Nanobody variants against a Porticoccus DUF1508 protein

The target is a DUF1508 domain-containing protein from Porticoccus, or possibly one domain of it: MSSSYELHKDNEGAFNFSLKTEDGETILVSKPYFSKGSAINDISELQHICNYENNYQRNVSDGNEHYFELQTPRRKIIGTSPMFSSAESMENAIGLAKSVGTTKVINTH

The starting nanobody, numbered sequentially along its chain: QLQLVESGGGLVQAGGSMRLSCAASRNIWLYTVGWHRQAPGKQRELVAKIFLRYTDYADSVKGRFTISRDNTKNTVYLQMNSLKVEDTAVYYCAATRYSSTETYWGQGTQVTVSS

Structure prediction before any mutation:
Amino acid sequence: MSSSYELHKDNEGAFNFSLKTEDGETILVSKPYFSKGSAINDISELQHICNYENNYQRNVSDGNEHYFELQTPRRKIIGTSPMFSSAESMENAIGLAKSVGTTKVINTH
Amino acid sequence: QLQLVESGGGLVQAGGSMRLSCAASRNIWLYTVGWHRQAPGKQRELVAKIFLRYTDYADSVKGRFTISRDNTKNTVYLQMNSLKVEDTAVYYCAATRYSSTETYWGQGTQVTVSS
């Protein structure tokens, strides 16, 4: 298995994608899209920008959980991580995003 | 398995306010959580939904209802203001993980708006 973008259509016809490790763990998920083409365009942008440290915004929720948002250079949010119980776990996930976000594997569901 | 429990329903006069709670048995950060309602003899309808930072509302409640979440309590809220008699319904909480079509439902809580 390899790392991949997974593109899903929900019950209401909106599209989301996620970036997953080869083990199937979710690194980040997208906002909802009204069209498949818009989701695919943002996958392409994510592939080109994911290796730049400055595109990652680190956040702490009200419950002291850590998560990151991956942003375009113009500060559009195109990926949001799960919640992590530690900054260290979040930083490891950012490292994974940088390393596998360039994958060309896109699976549509 | 995800369990959802609604609370906060009851009787309220028109023009009043009420807050519903949907408590989840586990973390729901990557779930779309929605409030649905069903009036007697009517089809169940989506009222509001939240996923991450993104919210959406039915036109009939826009500007009056606000959906929000507290991830520390695994709870989603529906703040209902300027209530009307036509808001009378059983309100259900529903949750679907971002990658799934499987929806988990709560038992429902009755909201009755009197004139």

None of these binders has been made or tested, so every structure and outcome is a computed prediction.

1. Binder T101, in CDR3, makes a backbone hydrogen bond to target N11. With the starting design as the baseline, what does the replacement T101L do?

Prediction: The modelled stability of the complex is essentially unchanged. Leucine keeps the hydrogen bond and lies against target D10 and N11, but these polar loop residues probably offer a hydrophobic side chain little. The baseline keeps T101.

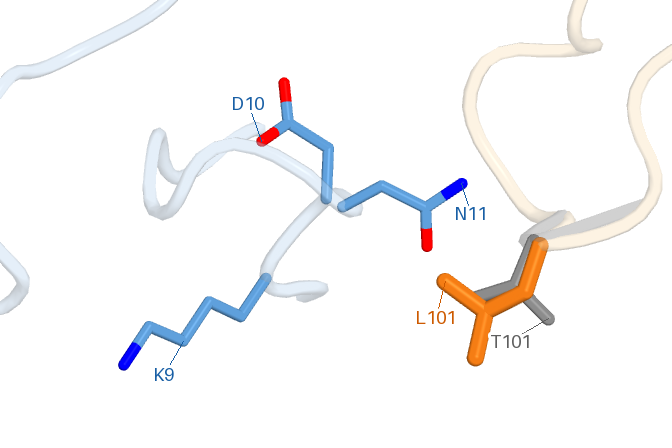
T101L beside target K9, D10 and N11, with the old side chain in gray, the new one in orange and target residues in blue. The close-ups each come from a single predicted structure, whose polar contacts are dashed; the text follows the consensus of the predictions, so the two can differ.

2. Binder W29, in CDR1, rests against target Y67, T80, P82 and M83 and hydrogen-bonds to the backbone of S81. In CDR3, Y98 contacts target S18 and V29 and hydrogen-bonds to T26, while binder T103 grazes target N11. How does W29Y + Y98V + T103S fare?

Prediction: The combination is predicted to destabilize the complex greatly, and the baseline stays. The variant cannot be placed reliably on the target. Shrinking two well-connected aromatic residues is a plausible cause, though the three effects cannot be separated.

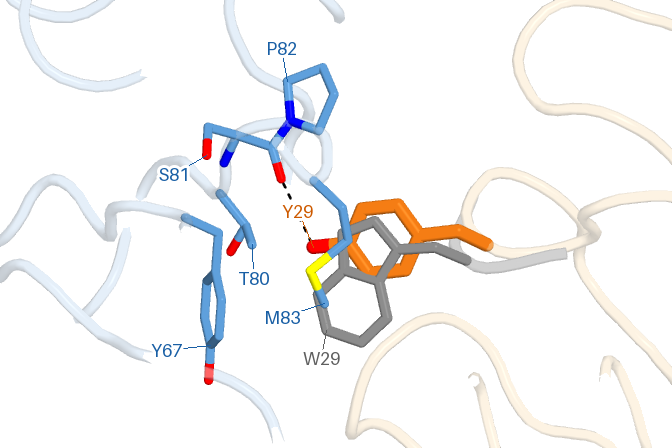
W29Y with target Y67, T80, S81, P82 and M83.

3. In the binder's CDR2, K49 forms a salt bridge with target E12. What follows when K49R exchanges one positive side chain for another?

Prediction: Arginine is predicted to stabilize the complex, and R49 enters the baseline. It lies against target E12, with no salt bridge in this model. Its broad guanidinium group may suit this acidic loop, but the contacts alone do not explain the gain.

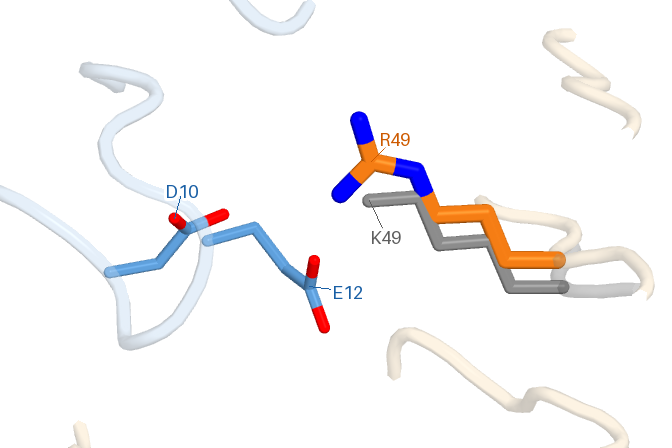
K49R near target D10 and E12.

4. Binder R53, in CDR2, pairs with the charge of target E69 and touches I77. Its neighbour Y54 lies against target K31 and P32, and S99 in CDR3 meets target H8. What is the effect of R53L + Y54V + S99Q?

Prediction: A large destabilization of the complex is expected, so none of the three is kept. No dependable binding arrangement emerges. Losing a charge and an aromatic ring together may strip CDR2 of support, although the glutamine could also contribute.

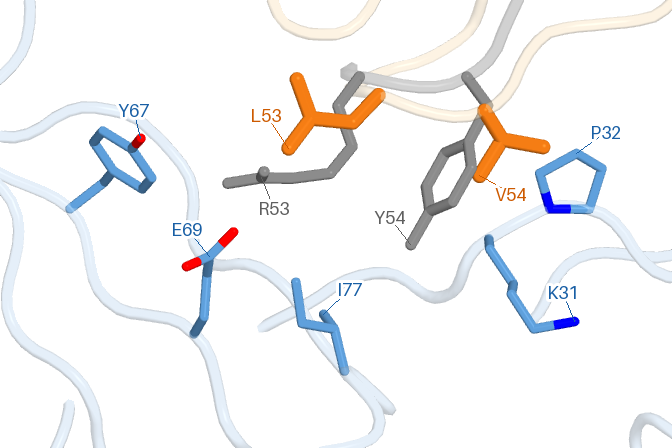
R53L and Y54V with target K31, P32, Y67, E69 and I77.

5. Binder R49 reaches target E12 in the baseline. What happens with R49N, which puts a shorter, neutral amide there?

Prediction: This replacement is predicted to destabilize the complex, and R49 stays. Asparagine makes no lasting contact with the target. Since lysine and arginine both reach E12, the position probably benefits from length, positive charge or both.

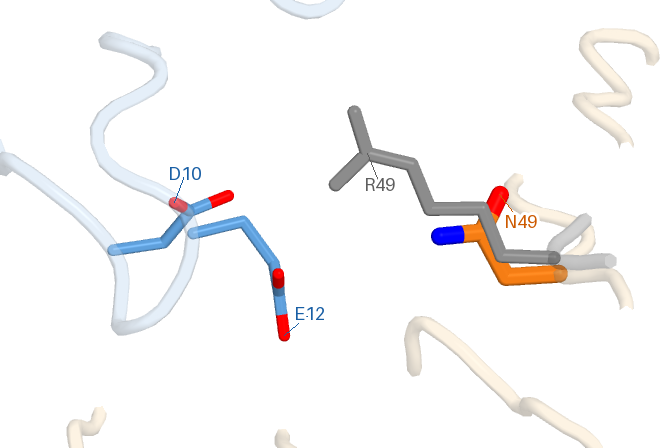
R49N near target D10 and E12.

6. The ring of binder Y54 sits against target K31 and P32. How does the complex respond to Y54R?

Prediction: The complex is predicted to be strongly destabilized, and the baseline keeps Y54. Arginine still touches both target residues. Elsewhere, binder R49 gains a salt bridge to target E12 and framework T72 meets target G63, while binder R53 loses target I77. A flexible, charged chain may be a poor substitute for a flat ring against proline and the hydrocarbon part of lysine.

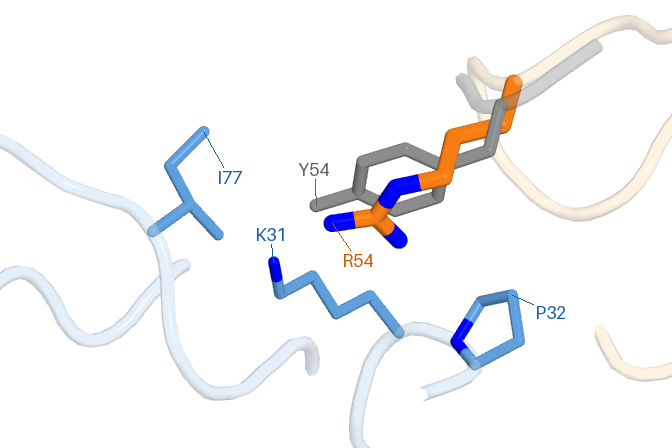
Y54R with target K31, P32 and I77.

7. Suppose binder Y54 gives way to a branched hydrophobic residue instead. What does Y54I do beside target K31 and P32?

Prediction: Isoleucine is also predicted to destabilize the complex greatly, leaving the baseline as it is. Both contacts persist. Binder R49 trades packing for a salt bridge at target E12, and binder R53 leaves target I77 and hydrogen-bonds to Y67. Because isoleucine is neutral, charge repulsion cannot explain both results at position 54, and the missing tyrosine ring is the likelier common cause.

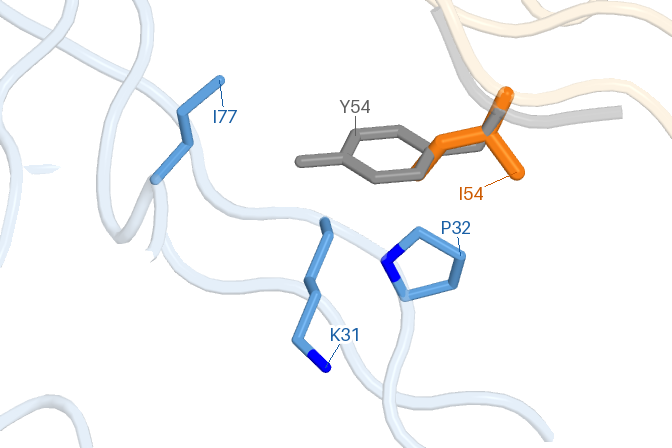
Y54I with target K31, P32 and I77.

8. Binder T55, in CDR2, has no persistent contact with the target. What comes of T55P?

Prediction: Proline is predicted to stabilize the complex and joins the baseline. It makes no lasting target contact either, while binder R53 loses target I77 and binder T101 loses its backbone hydrogen bond to target N11. The contacts therefore do not account for the gain. Proline restricts the backbone, so it may hold CDR2 in a useful shape.

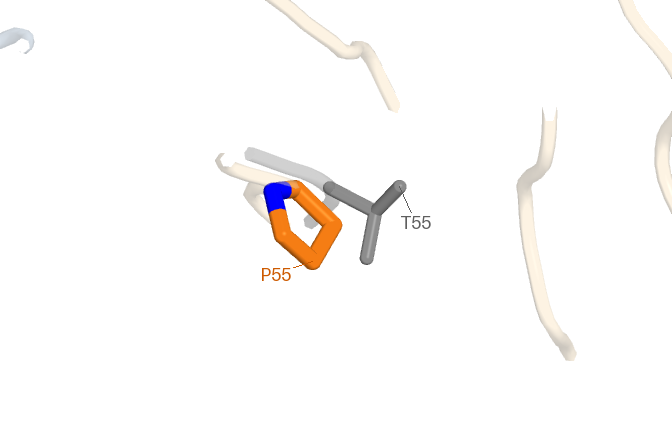
T55P, with no target residue close enough to be drawn.

9. Binder W29 still spans target Y67, T80, P82 and M83 and hydrogen-bonds to the S81 backbone. Where does W29V leave the complex?

Prediction: It is predicted to be severely destabilized, so W29 is retained. The model finds no trustworthy placement for this binder. Valine is hydrophobic, but it lacks both the broad surface and the ring NH of tryptophan, which suggests that hydrophobicity alone is not enough here.

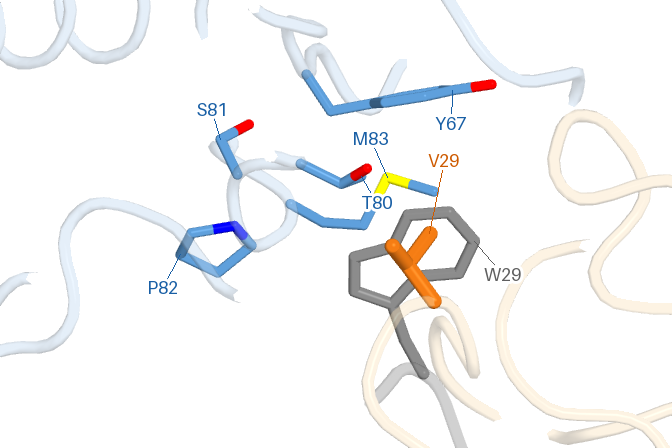
W29V with target Y67, T80, S81, P82 and M83.

10. Binder N27, in CDR1, brushes target E65. In CDR2, R49 now forms a salt bridge with target D10 while touching E12, and L52 rests on target T80. What do we expect from N27I + R49H + L52K?

Prediction: Together they are predicted to destabilize the complex sharply, and the baseline is unchanged. The binding geometry is too uncertain to assign contacts. A mostly neutral histidine could weaken the pairing with the acidic loop, and lysine brings charge to a packing site, but no single replacement can be blamed.

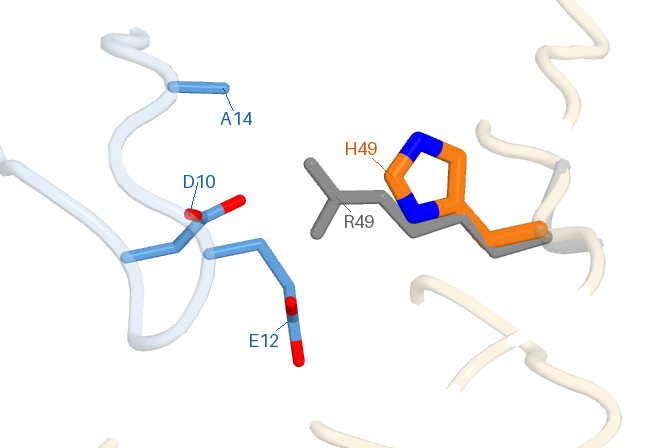
R49H, with the variant laid onto the baseline's pose, near target D10, E12 and A14.

11. Binder W29 covers the target patch around P82, F51 in CDR2 touches target V29, and Y98 in CDR3 meets target S18, T26 and V29, with a hydrogen bond to T26. What if W29Y + F51H + Y98W swaps each ring for another?

Prediction: The swaps are predicted to destabilize the complex greatly, and all are set aside. No reliable orientation is found for the binder. At least one of these sites apparently depends on the size, shape or polarity of its particular ring.

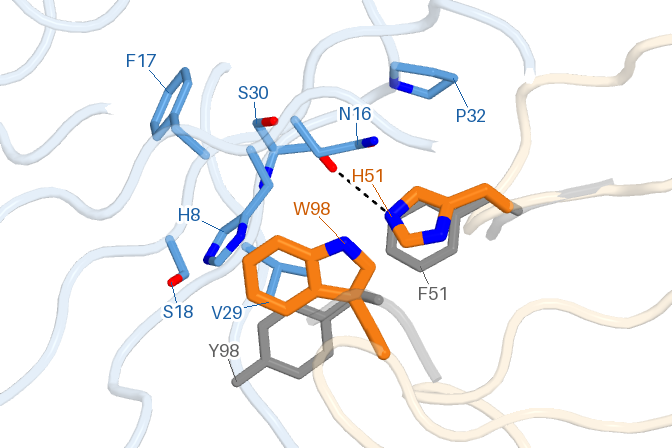
Y98W and F51H with target H8, N16, F17, S18, V29, S30 and P32.

12. Binder L30, in CDR1, nestles against target V29 and P82. How does L30R compare with the baseline?

Prediction: Strong destabilization of the complex is predicted, and L30 remains. The variant has no well-defined position on the target. Both of leucine's partners are nonpolar, so a long, charged side chain is probably difficult to fit and costly to bury here.

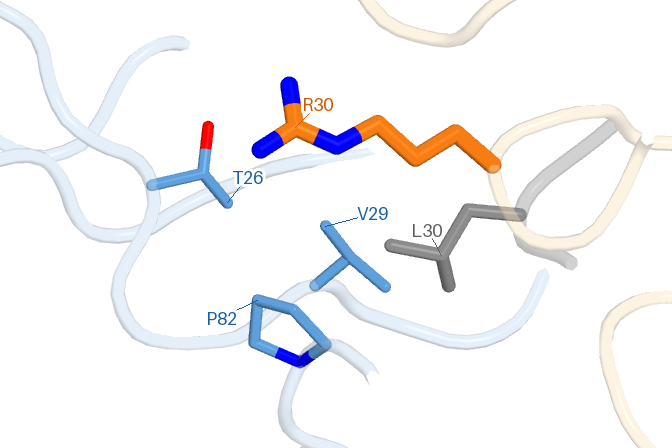
L30R with target T26, V29 and P82.

13. Binder L52 leans on target T80, a strand residue. What does the similarly sized but polar replacement L52N do?

Prediction: It is predicted to destabilize the complex, so the baseline keeps L52. Asparagine hydrogen-bonds to target E69 and T80, and the binder shifts. Binder L30 gains target T80, binder R49 leaves target D10 and E12 for P32 and F34, and framework L46 loses target E12. The new hydrogen bonds may not repay the cost of shedding water and losing contact with the acidic loop.

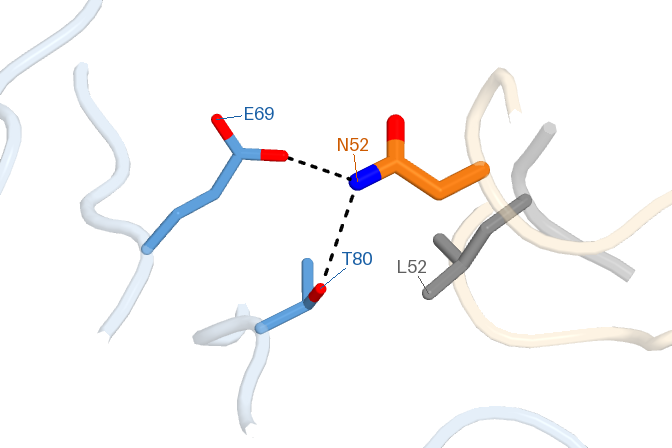
L52N with target E69 and T80.

14. Binder R53 forms a salt bridge with target E69, whereas T96 and R97 in CDR3 have no consistent target partners. What is the result of R53K + T96G + R97Y?

Prediction: This set is predicted to stabilize the complex, and all three replacements pass into the baseline. Binder K53 only skims target E69 and I77, G96 makes no lasting contact, and Y97 just reaches target T26. Meanwhile, binder Y98 gains contact with target H8 and a hydrogen bond to S18. The CDR3 changes may help seat that tyrosine, though the gain belongs to the set as a whole.

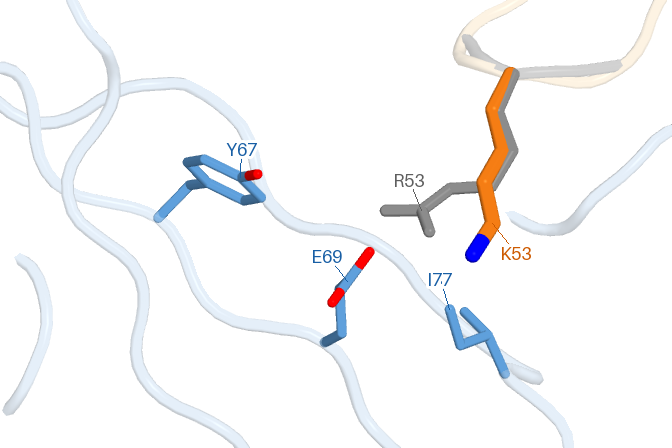
R53K with target Y67, E69 and I77.

15. Binder Y98 now contacts target H8, S18, T26 and V29, hydrogen-bonding to S18 and T26. Binder R49 engages target D10 and E12, and binder P55 has no steady partner. How does R49K + P55T + Y98L turn out?

Prediction: The complex is expected to be greatly destabilized, and the baseline holds. Binder K49 forms salt bridges with both acidic residues, T55 still lacks a partner, and L98 keeps only target V29. Losing the tyrosine's contacts probably matters, but two earlier favorable replacements are reversed at the same time.

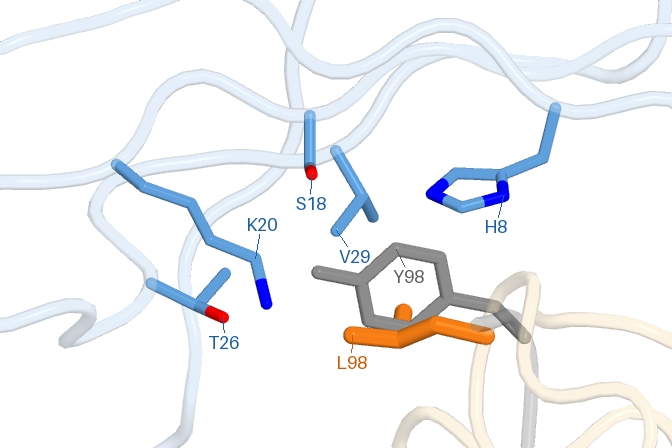
Y98L with target H8, S18, K20, T26 and V29.

16. Binder N27 lightly touches target E65, binder F51 lies on target V29, and binder Y98 hydrogen-bonds to target S18 and T26 alongside its packing contacts. What does N27Y + F51N + Y98F bring?

Prediction: These replacements are predicted to destabilize the complex severely and are not carried forward. The model cannot settle on how the variant binds. Removing the ring at position 51 and the hydroxyl at 98 could cost both packing and hydrogen bonds, but neither effect is isolated from the added bulk at 27.

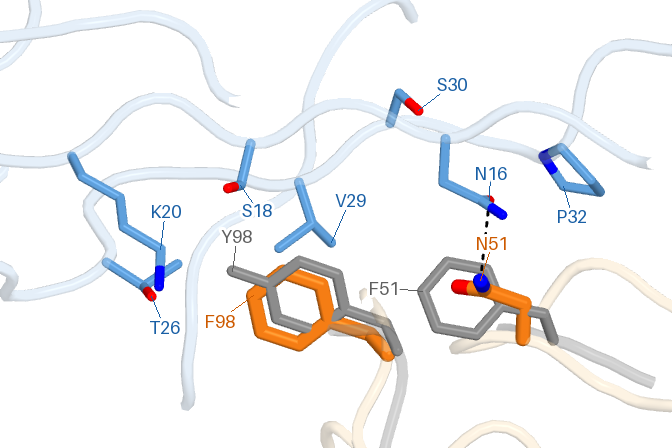
Y98F and F51N with target N16, S18, K20, T26, V29, S30 and P32.

17. Binder L30 contacts target V29 and P82, binder Y54 contacts target K31 and P32, and binder Y98 covers target H8, S18, T26 and V29. What happens when L30E + Y54L + Y98V alters all three CDRs?

Prediction: A large destabilization of the complex is computed, and the baseline stands. No credible arrangement is available to inspect. A charge facing nonpolar residues and the loss of two rings could each contribute, in line with the single replacements at binder positions 30 and 54.

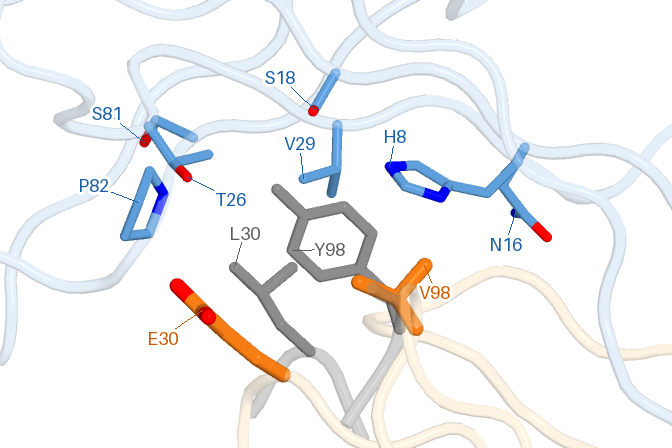
Y98V and L30E with target H8, N16, S18, T26, V29, S81 and P82.

The best design in the series is the baseline from trial 14, carrying K49R + R53K + T55P + T96G + R97Y. Relative to the start, these replacements are predicted to stabilize the complex greatly.

Its sequence: QLQLVESGGGLVQAGGSMRLSCAASRNIWLYTVGWHRQAPGKQRELVARIFLKYPDYADSVKGRFTISRDNTKNTVYLQMNSLKVEDTAVYYCAAGYYSSTETYWGQGTQVTVSS

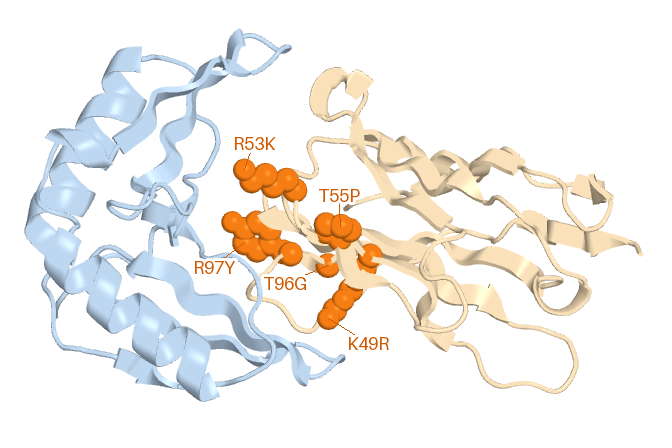
The whole final complex, with the target in pale blue, the binder in pale orange and the side chains that differ from the start as orange spheres.

What, then, does this target want from a binder? The predictions favor aromatic and nonpolar side chains of particular shapes. Single replacements support tryptophan at binder position 29, against target Y67, T80, P82 and M83 and bonded to the S81 backbone, and tyrosine at 54, against target K31 and P32. They also support leucine at 30, against target V29 and P82, and at 52, against target T80. Binder F51 and Y98 both meet target V29, with Y98 adding hydrogen bonds to target S18 and T26, although the case for these two rests on contacts and combined replacements.

Around that core, the predictions favor arginine at binder position 49, facing target D10 and E12, proline at 55, and K53, G96 and Y97 as a group. Binder L46, T72 and S99 add contacts with target E12, D62 and H8, respectively, whose separate worth is untested. The predictions disfavor a small side chain at binder position 29, arginine at 30, a short neutral residue at 49, a polar one at 52 and loss of the ring at 54, even where the variant gains a hydrogen bond or salt bridge in return.